# Nanobody mutations against a bacterial Fe2OG dioxygenase domain-containing protein

Target sequence: MYYLMGISLEEKIKKNFNLENSFDQVIINEYEPGQGISNHIDCVSCFEDIIISVSLLSSCVMQFSKDREQQEILLQPRSLLLLSGEARYHWKHGIKAVKNDKWSDTIIPRKRRISITFRKIKE

Starting nanobody, numbered sequentially: QVQLQESGGGLVQAGSSLRLACAATGSDFIIVFMGWYRQAPGKQRGMVAIIFISGVTLYADSVKGRFTISRDNAKNTVYLQMNSLKPEDTATYYCHAFVLPEEGGKFESGNYWGQGTQVTVSS

Computed backbone of the complex, before any changes:
Amino acid sequence: MYYLMGISLEEKIKKNFNLENSFDQVIINEYEPGQGISNHIDCVSCFEDIIISVSLLSSCVMQFSKDREQQEILLQPRSLLLLSGEARYHWKHGIKAVKNDKWSDTIIPRKRRISITFRKIKE
Amino acid sequence: QVQLQESGGGLVQAGSSLRLACAATGSDFIIVFMGWYRQAPGKQRGMVAIIFISGVTLYADSVKGRFTISRDNAKNTVYLQMNSLKPEDTATYYCHAFVLPEEGGKFESGNYWGQGTQVTVSS
């Protein structure tokens, strides 16, 4: 078992949240070094308020941006990212298409990473 | 392959406690999350409590404050401590896990279910 990754915006991962329905969509993505995903907000009209993403195998730096603000989070293997509230609706998130991440004063080589995203489809 | 084995169900009086256990057995798997669902006659199966690989827990509103999910990683076992039981908690309780194969595993990722254990709460 590993520690919760906190999203600094509101520490959403540590808050109890009300999830009365099970998730009904699971997306498994594989990333090789050099692969990423452009900054985006998950479809507002498609999915309910809470999105959960579990990281496995390797770490990567995820970027969050809103207007002129930027934040970075190191997604470690076996960690959980919960997106709700402002992080779900107002901050774009993405992963740079690079082979190495810079985190603090270190260079972290990218390796094969798996993410598992859980969402509930609206309707 | 992964197999889930529940134990701990039974017939109890309202206000009593029960502790359910679910052991995951097999090899070459990663449990992304594990937990408990329940189904009463004539109703759909609903989430009761989930614990993710990160240690984050989720609860249905109807059980918050009364039920506690916990995990023993050494045994790949989750427990559901059910306190202050009510007649409306009467249901078949199913252990559930979302599982990925580890490197070398030869089964598909997905949902695995136990056989279910009956909990009956009399008034």

All structures and binding effects described here are computed, not measured.

## S to G at position 54

Is S to G at position 54 a gain, a loss, or a wash?

Prediction: A large loss. In the starting design, this CDR2 serine rests against target S79 and L80. Glycine removes the side chain and leaves no reliable binding pose, suggesting that the contact matters.

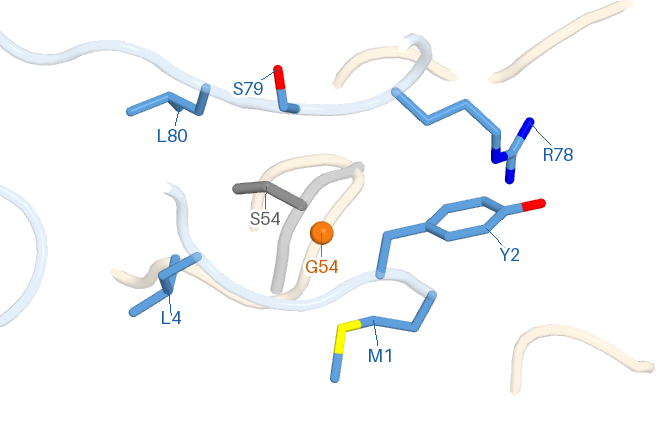
S to G at position 54, overlaid on the earlier pose near target R78, S79 and L80, with the old side chain gray, the new residue orange and the target blue. The close-ups each come from a single predicted structure, whose polar contacts are dashed; the text goes by what most predictions agree on, which may be fewer bonds.

## S to A at position 54

Would you keep or drop S to A at position 54?

Prediction: Drop it; binding suffers badly. Alanine lacks only serine's hydroxyl, yet its pose is uncertain. That group may matter beside target S79 and L80, although no hydrogen bond is identified.

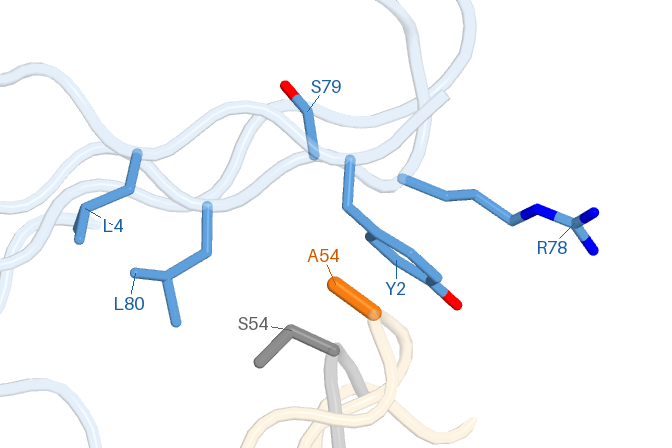
S to A at position 54, near target S79 and L80.

## G to A at position 110

How does G to A at position 110 affect binding?

Prediction: Positively, most likely, and this variant becomes the running best. Neither residue at this CDR3 position touches the target consistently, and binder D61 loses its hydrogen bond to target N18. The contacts don't explain the gain; alanine may stiffen the loop.

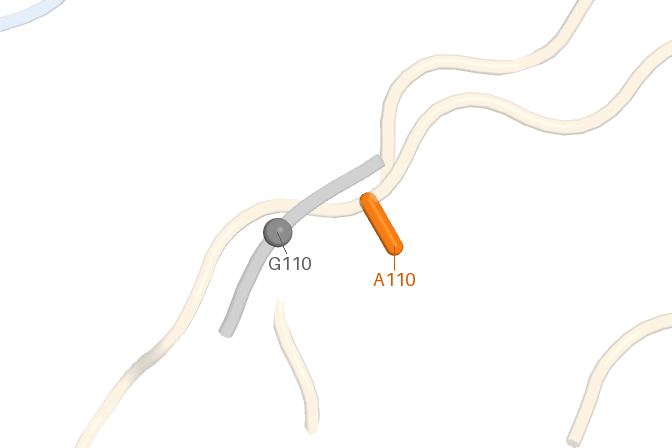
G to A at position 110, with no target residue close enough to show.

## L to I at position 58

Is L to I at position 58 beneficial, detrimental, or neutral?

Prediction: Roughly neutral, so leucine stays. It lies in CDR2 against target K15, F17 and L19, whereas isoleucine reaches only F17. A hydrophobic side chain of the same size apparently suffices.

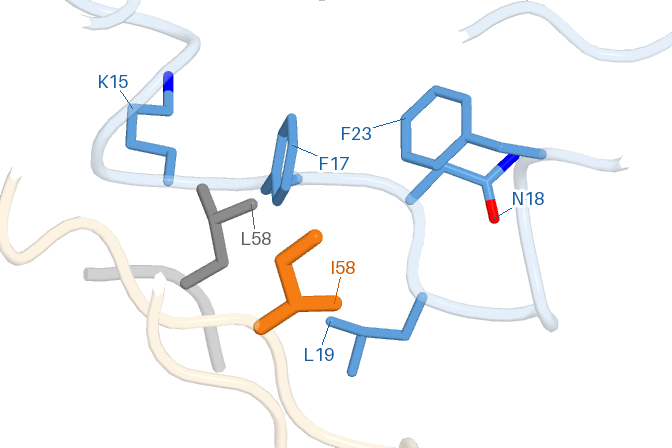
L to I at position 58, near target K15, F17 and L19.

## S to W at position 54

Does S to W at position 54 weaken or strengthen binding?

Prediction: It weakens it greatly. No dependable pose emerges, perhaps because the bulky indole cannot fit where serine meets target S79 and L80.

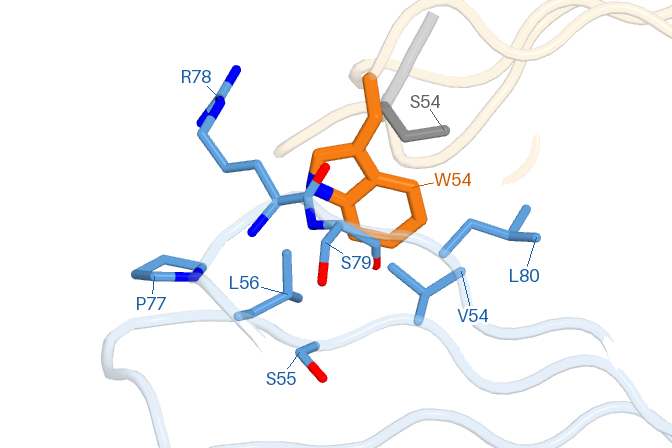
S to W at position 54, overlaid on the earlier pose near target R78, S79 and L80.

## L to W at position 58

What is your verdict on L to W at position 58: tighter, looser, or the same?

Prediction: Much looser. Leucine's packing with target K15, F17 and L19 gives way to an uncertain pose. Since isoleucine is tolerated, tryptophan is probably too large.

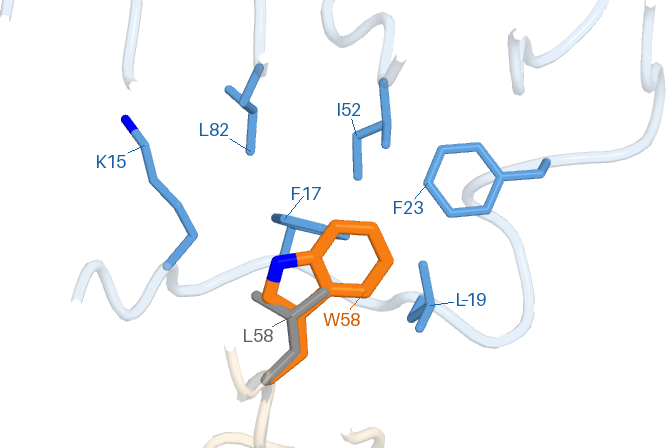
L to W at position 58, overlaid on the earlier pose near target K15, F17 and L19.

## T to V at position 57

Quick check on T to V at position 57: gain, loss, or wash?

Prediction: A wash, so threonine stays. This CDR2 residue has no lasting target contact. Valine, which swaps its hydroxyl for a methyl, touches target N16, but binder F98 loses contact with target F118. The two changes may cancel.

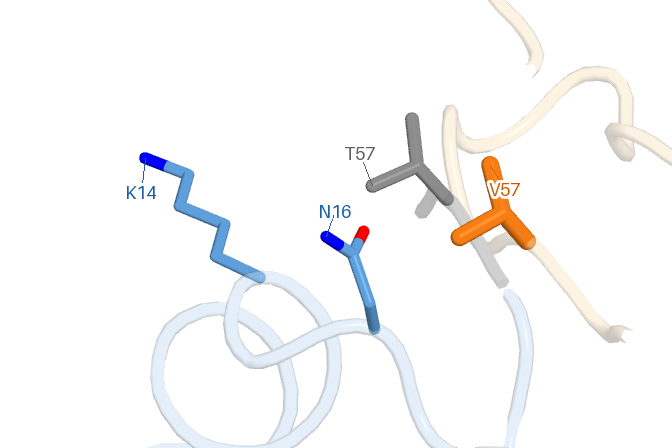
T to V at position 57, near target K14 and N16.

## S to N at position 54

Would you keep the variant with S to N at position 54?

Prediction: Drop it; binding falls sharply. Asparagine is polar like serine but longer, and it finds no convincing pose. Polarity alone seems insufficient beside target S79 and L80.

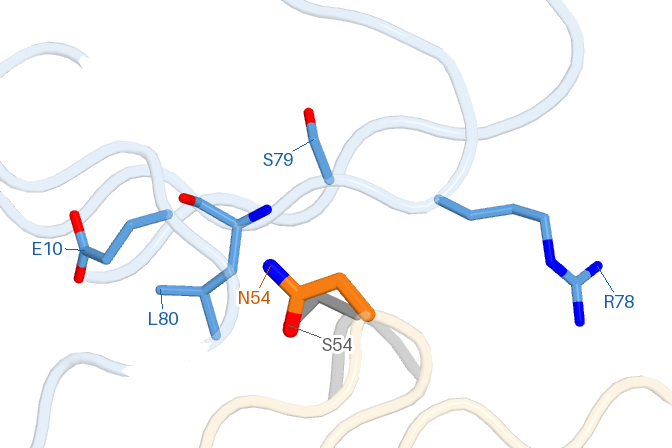
S to N at position 54, overlaid on the earlier pose near target R78, S79 and L80.

## S to L at position 54

How would you describe the impact of S to L at position 54?

Prediction: Strongly negative, most likely. Leucine might seem a natural partner for target L80, but the complex cannot be placed reliably. Hydrophobic bulk appears no substitute for serine's fit.

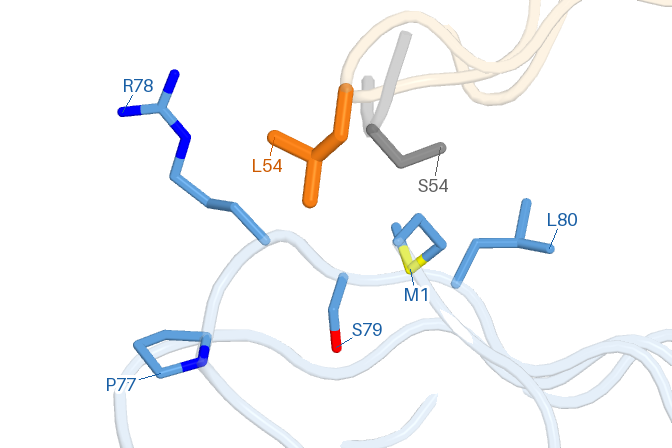
S to L at position 54, near target R78, S79 and L80.

## V to F at position 32

Which label suits V to F at position 32: beneficial, detrimental, or neutral?

Prediction: Highly detrimental. This CDR1 valine nestles against V54, I116 and F118, a hydrophobic patch on the target's strands. Phenylalanine yields no trustworthy pose, probably because its ring overfills the space.

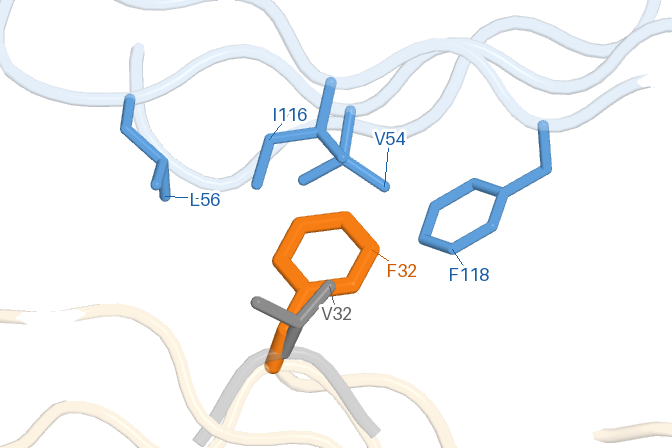
V to F at position 32, overlaid on the earlier pose near target V54, I116 and F118.

## E to V at position 103

Is binding weakened or strengthened by E to V at position 103?

Prediction: Strengthened, and V103 joins A110 in the running best. Neither glutamate nor valine at this CDR3 position holds a target contact, but binder F107 now packs against target R112. Replacing the charge with a branched side chain may help indirectly by repositioning the loop.

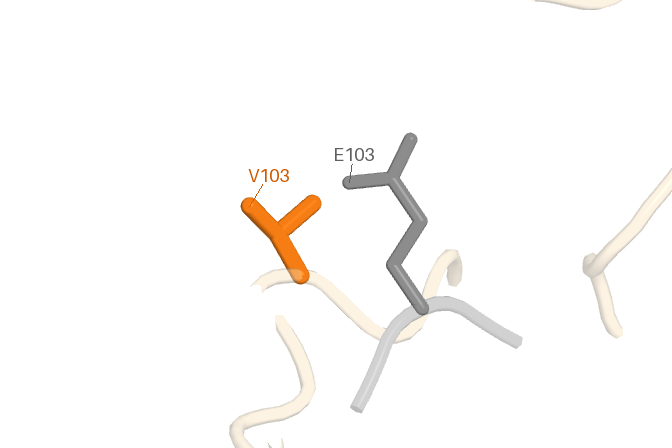
E to V at position 103, with no target residue close enough to show.

## F to N at position 33

Does F to N at position 33 give tighter, looser, or unchanged binding?

Prediction: Far looser. The CDR1 phenylalanine lies against target F118, which the smaller, polar asparagine only grazes. Binder V56 also loses contact with target F17. Contact between the two aromatic side chains looks important.

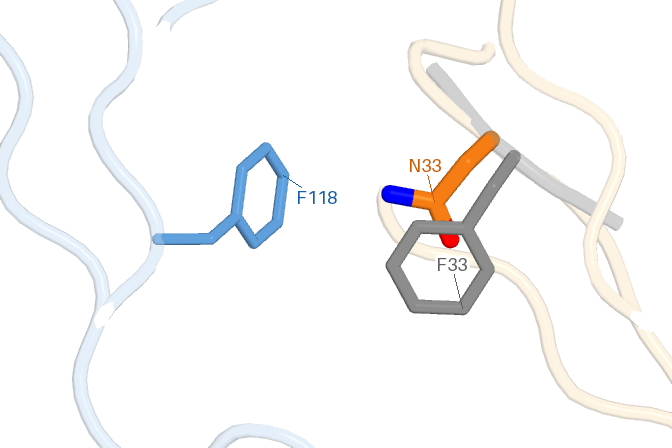
F to N at position 33, near target F118.

## S to D at position 54

Gain, loss, or wash for S to D at position 54?

Prediction: A heavy loss, with no clear pose. Aspartate brings extra bulk and a negative charge to serine's place against target S79 and L80, where shedding water may be costly.

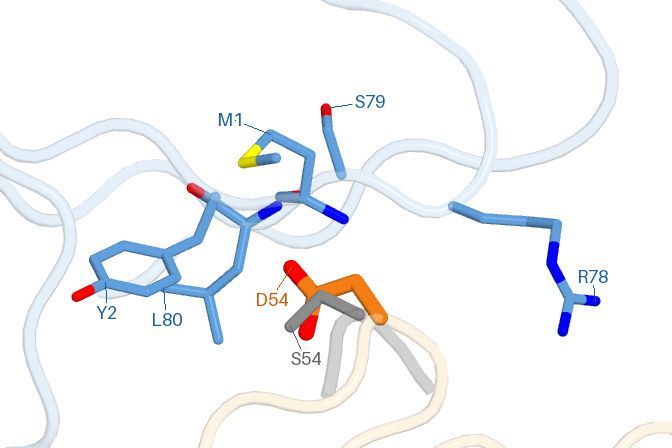
S to D at position 54, overlaid on the earlier pose near target R78, S79 and L80.

## F to A at position 107

Should F to A at position 107 be kept or dropped?

Prediction: Drop it; binding suffers. This CDR3 ring covers target R112 and I114, while alanine touches I28 instead. Elsewhere, binder F52 gains contact with target I52, and binder V56 loses target F17. The new contacts apparently cannot replace the ring's broad surface.

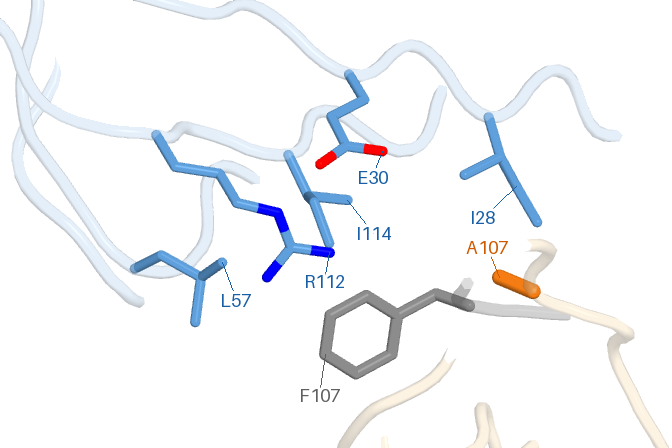
F to A at position 107, near target I28, R112 and I114.

## S to N at position 54, with V103 present

What impact does S to N at position 54 have now that the binder carries V103?

Prediction: Very negative, most likely. Again a credible pose is missing, so the altered CDR3 does not seem to ease the need for serine at target S79 and L80.

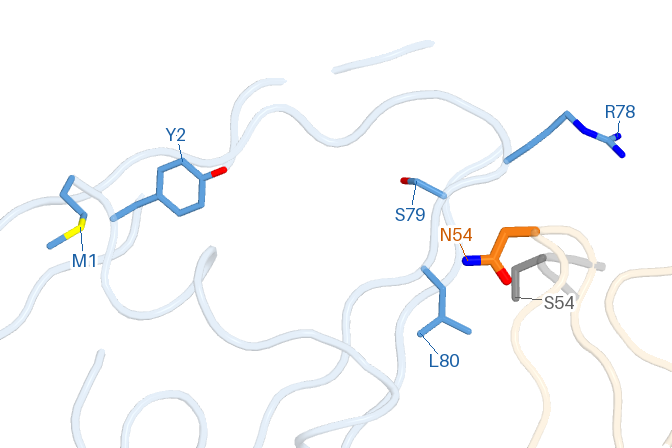
S to N at position 54, near target R78, S79 and L80.

## A to G at position 110

Choose a label for A to G at position 110: beneficial, detrimental, or neutral?

Prediction: Severely detrimental. Alanine has no stable target contact, yet restoring glycine leaves the pose unresolved, even with V103 present. This fits the idea that alanine restrains CDR3.

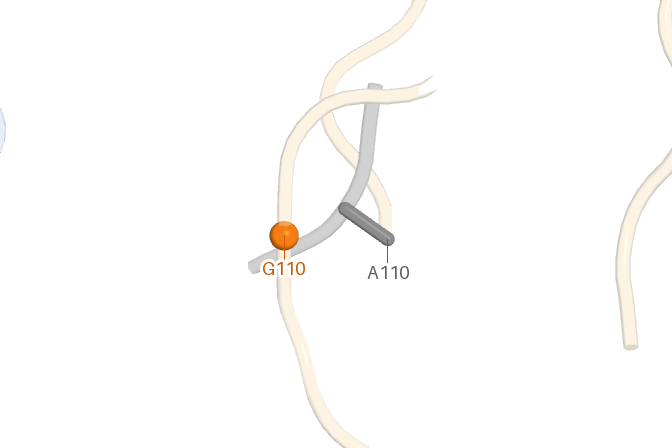
A to G at position 110, with no target residue close enough to show.

## I to Q at position 53

Does I to Q at position 53 strengthen binding or weaken it?

Prediction: It weakens it considerably. The CDR2 isoleucine presses against target L56 and R78, and glutamine gives no settled pose. Its amide is probably a poor match for leucine and the nonpolar stem of arginine.

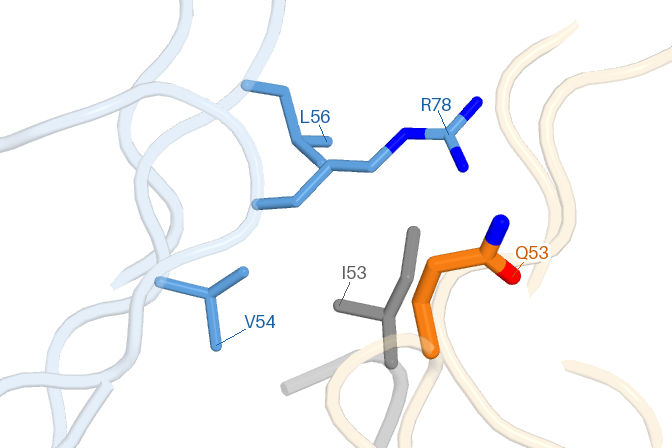
I to Q at position 53, near target L56 and R78.

## P to K at position 101

Give a verdict on P to K at position 101: tighter, looser, or the same?

Prediction: Tighter, and the mutation is kept. Neither residue at this CDR3 position makes sustained target contact, so direct contacts don't explain the result. Lysine frees the backbone from proline's ring and adds a positive charge; either could help.

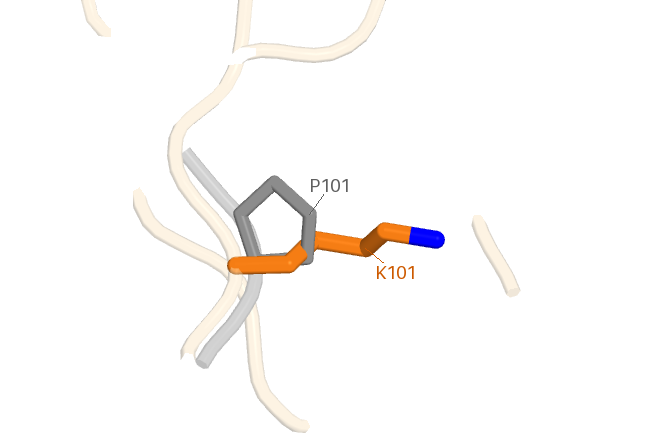
P to K at position 101, with no target residue close enough to show.

## The resulting design

The best design overall combines G to A at position 110, E to V at position 103 and P to K at position 101. It is predicted to bind far better than the starting nanobody, with moderate confidence in the modelled interface.

Final sequence: QVQLQESGGGLVQAGSSLRLACAATGSDFIIVFMGWYRQAPGKQRGMVAIIFISGVTLYADSVKGRFTISRDNAKNTVYLQMNSLKPEDTATYYCHAFVLKEVGGKFESANYWGQGTQVTVSS

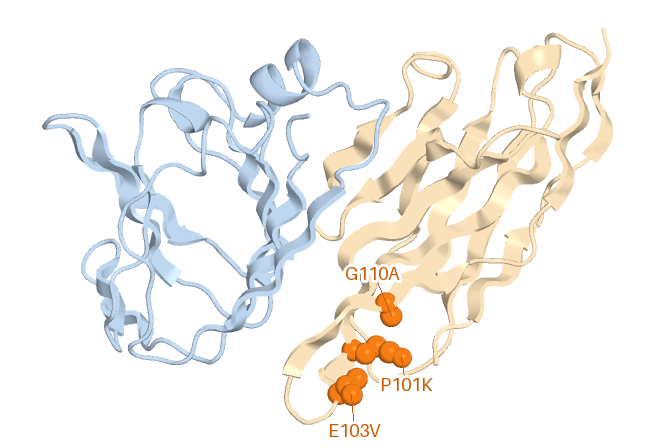
The final complex, with the target pale blue, the binder pale orange and the mutated side chains as orange spheres.

## What this target wants from a binder

The predictions favor hydrophobic side chains of the right size against the target's strands. Binder V32 meets target V54, I116 and F118, and the binder's aromatic F33 also engages F118. Binder I53 supplies nonpolar contact with target L56 and R78. Binder F52, V56, F98 and L100 add packing, though no variant tests them.

Binder position 54 favors serine against target S79 and L80, since every replacement tried, smaller or larger, fares much worse. Position 58 accepts leucine or isoleucine beside target F17.

In the binder's CDR3, F107 needs its ring, which in the final model lies against target L57, R112 and I114, while its backbone hydrogen-bonds to target E30. Target R112 also forms a salt bridge with binder E102 and a hydrogen bond with the backbone of binder G105. The favored K101, V103 and A110 hold no steady target contact and may work by shaping this loop.

The predictions argue against large aromatics at binder positions 32 and 58, polar amides at 33 and 53, trimming the ring at 107, and glycine at 110.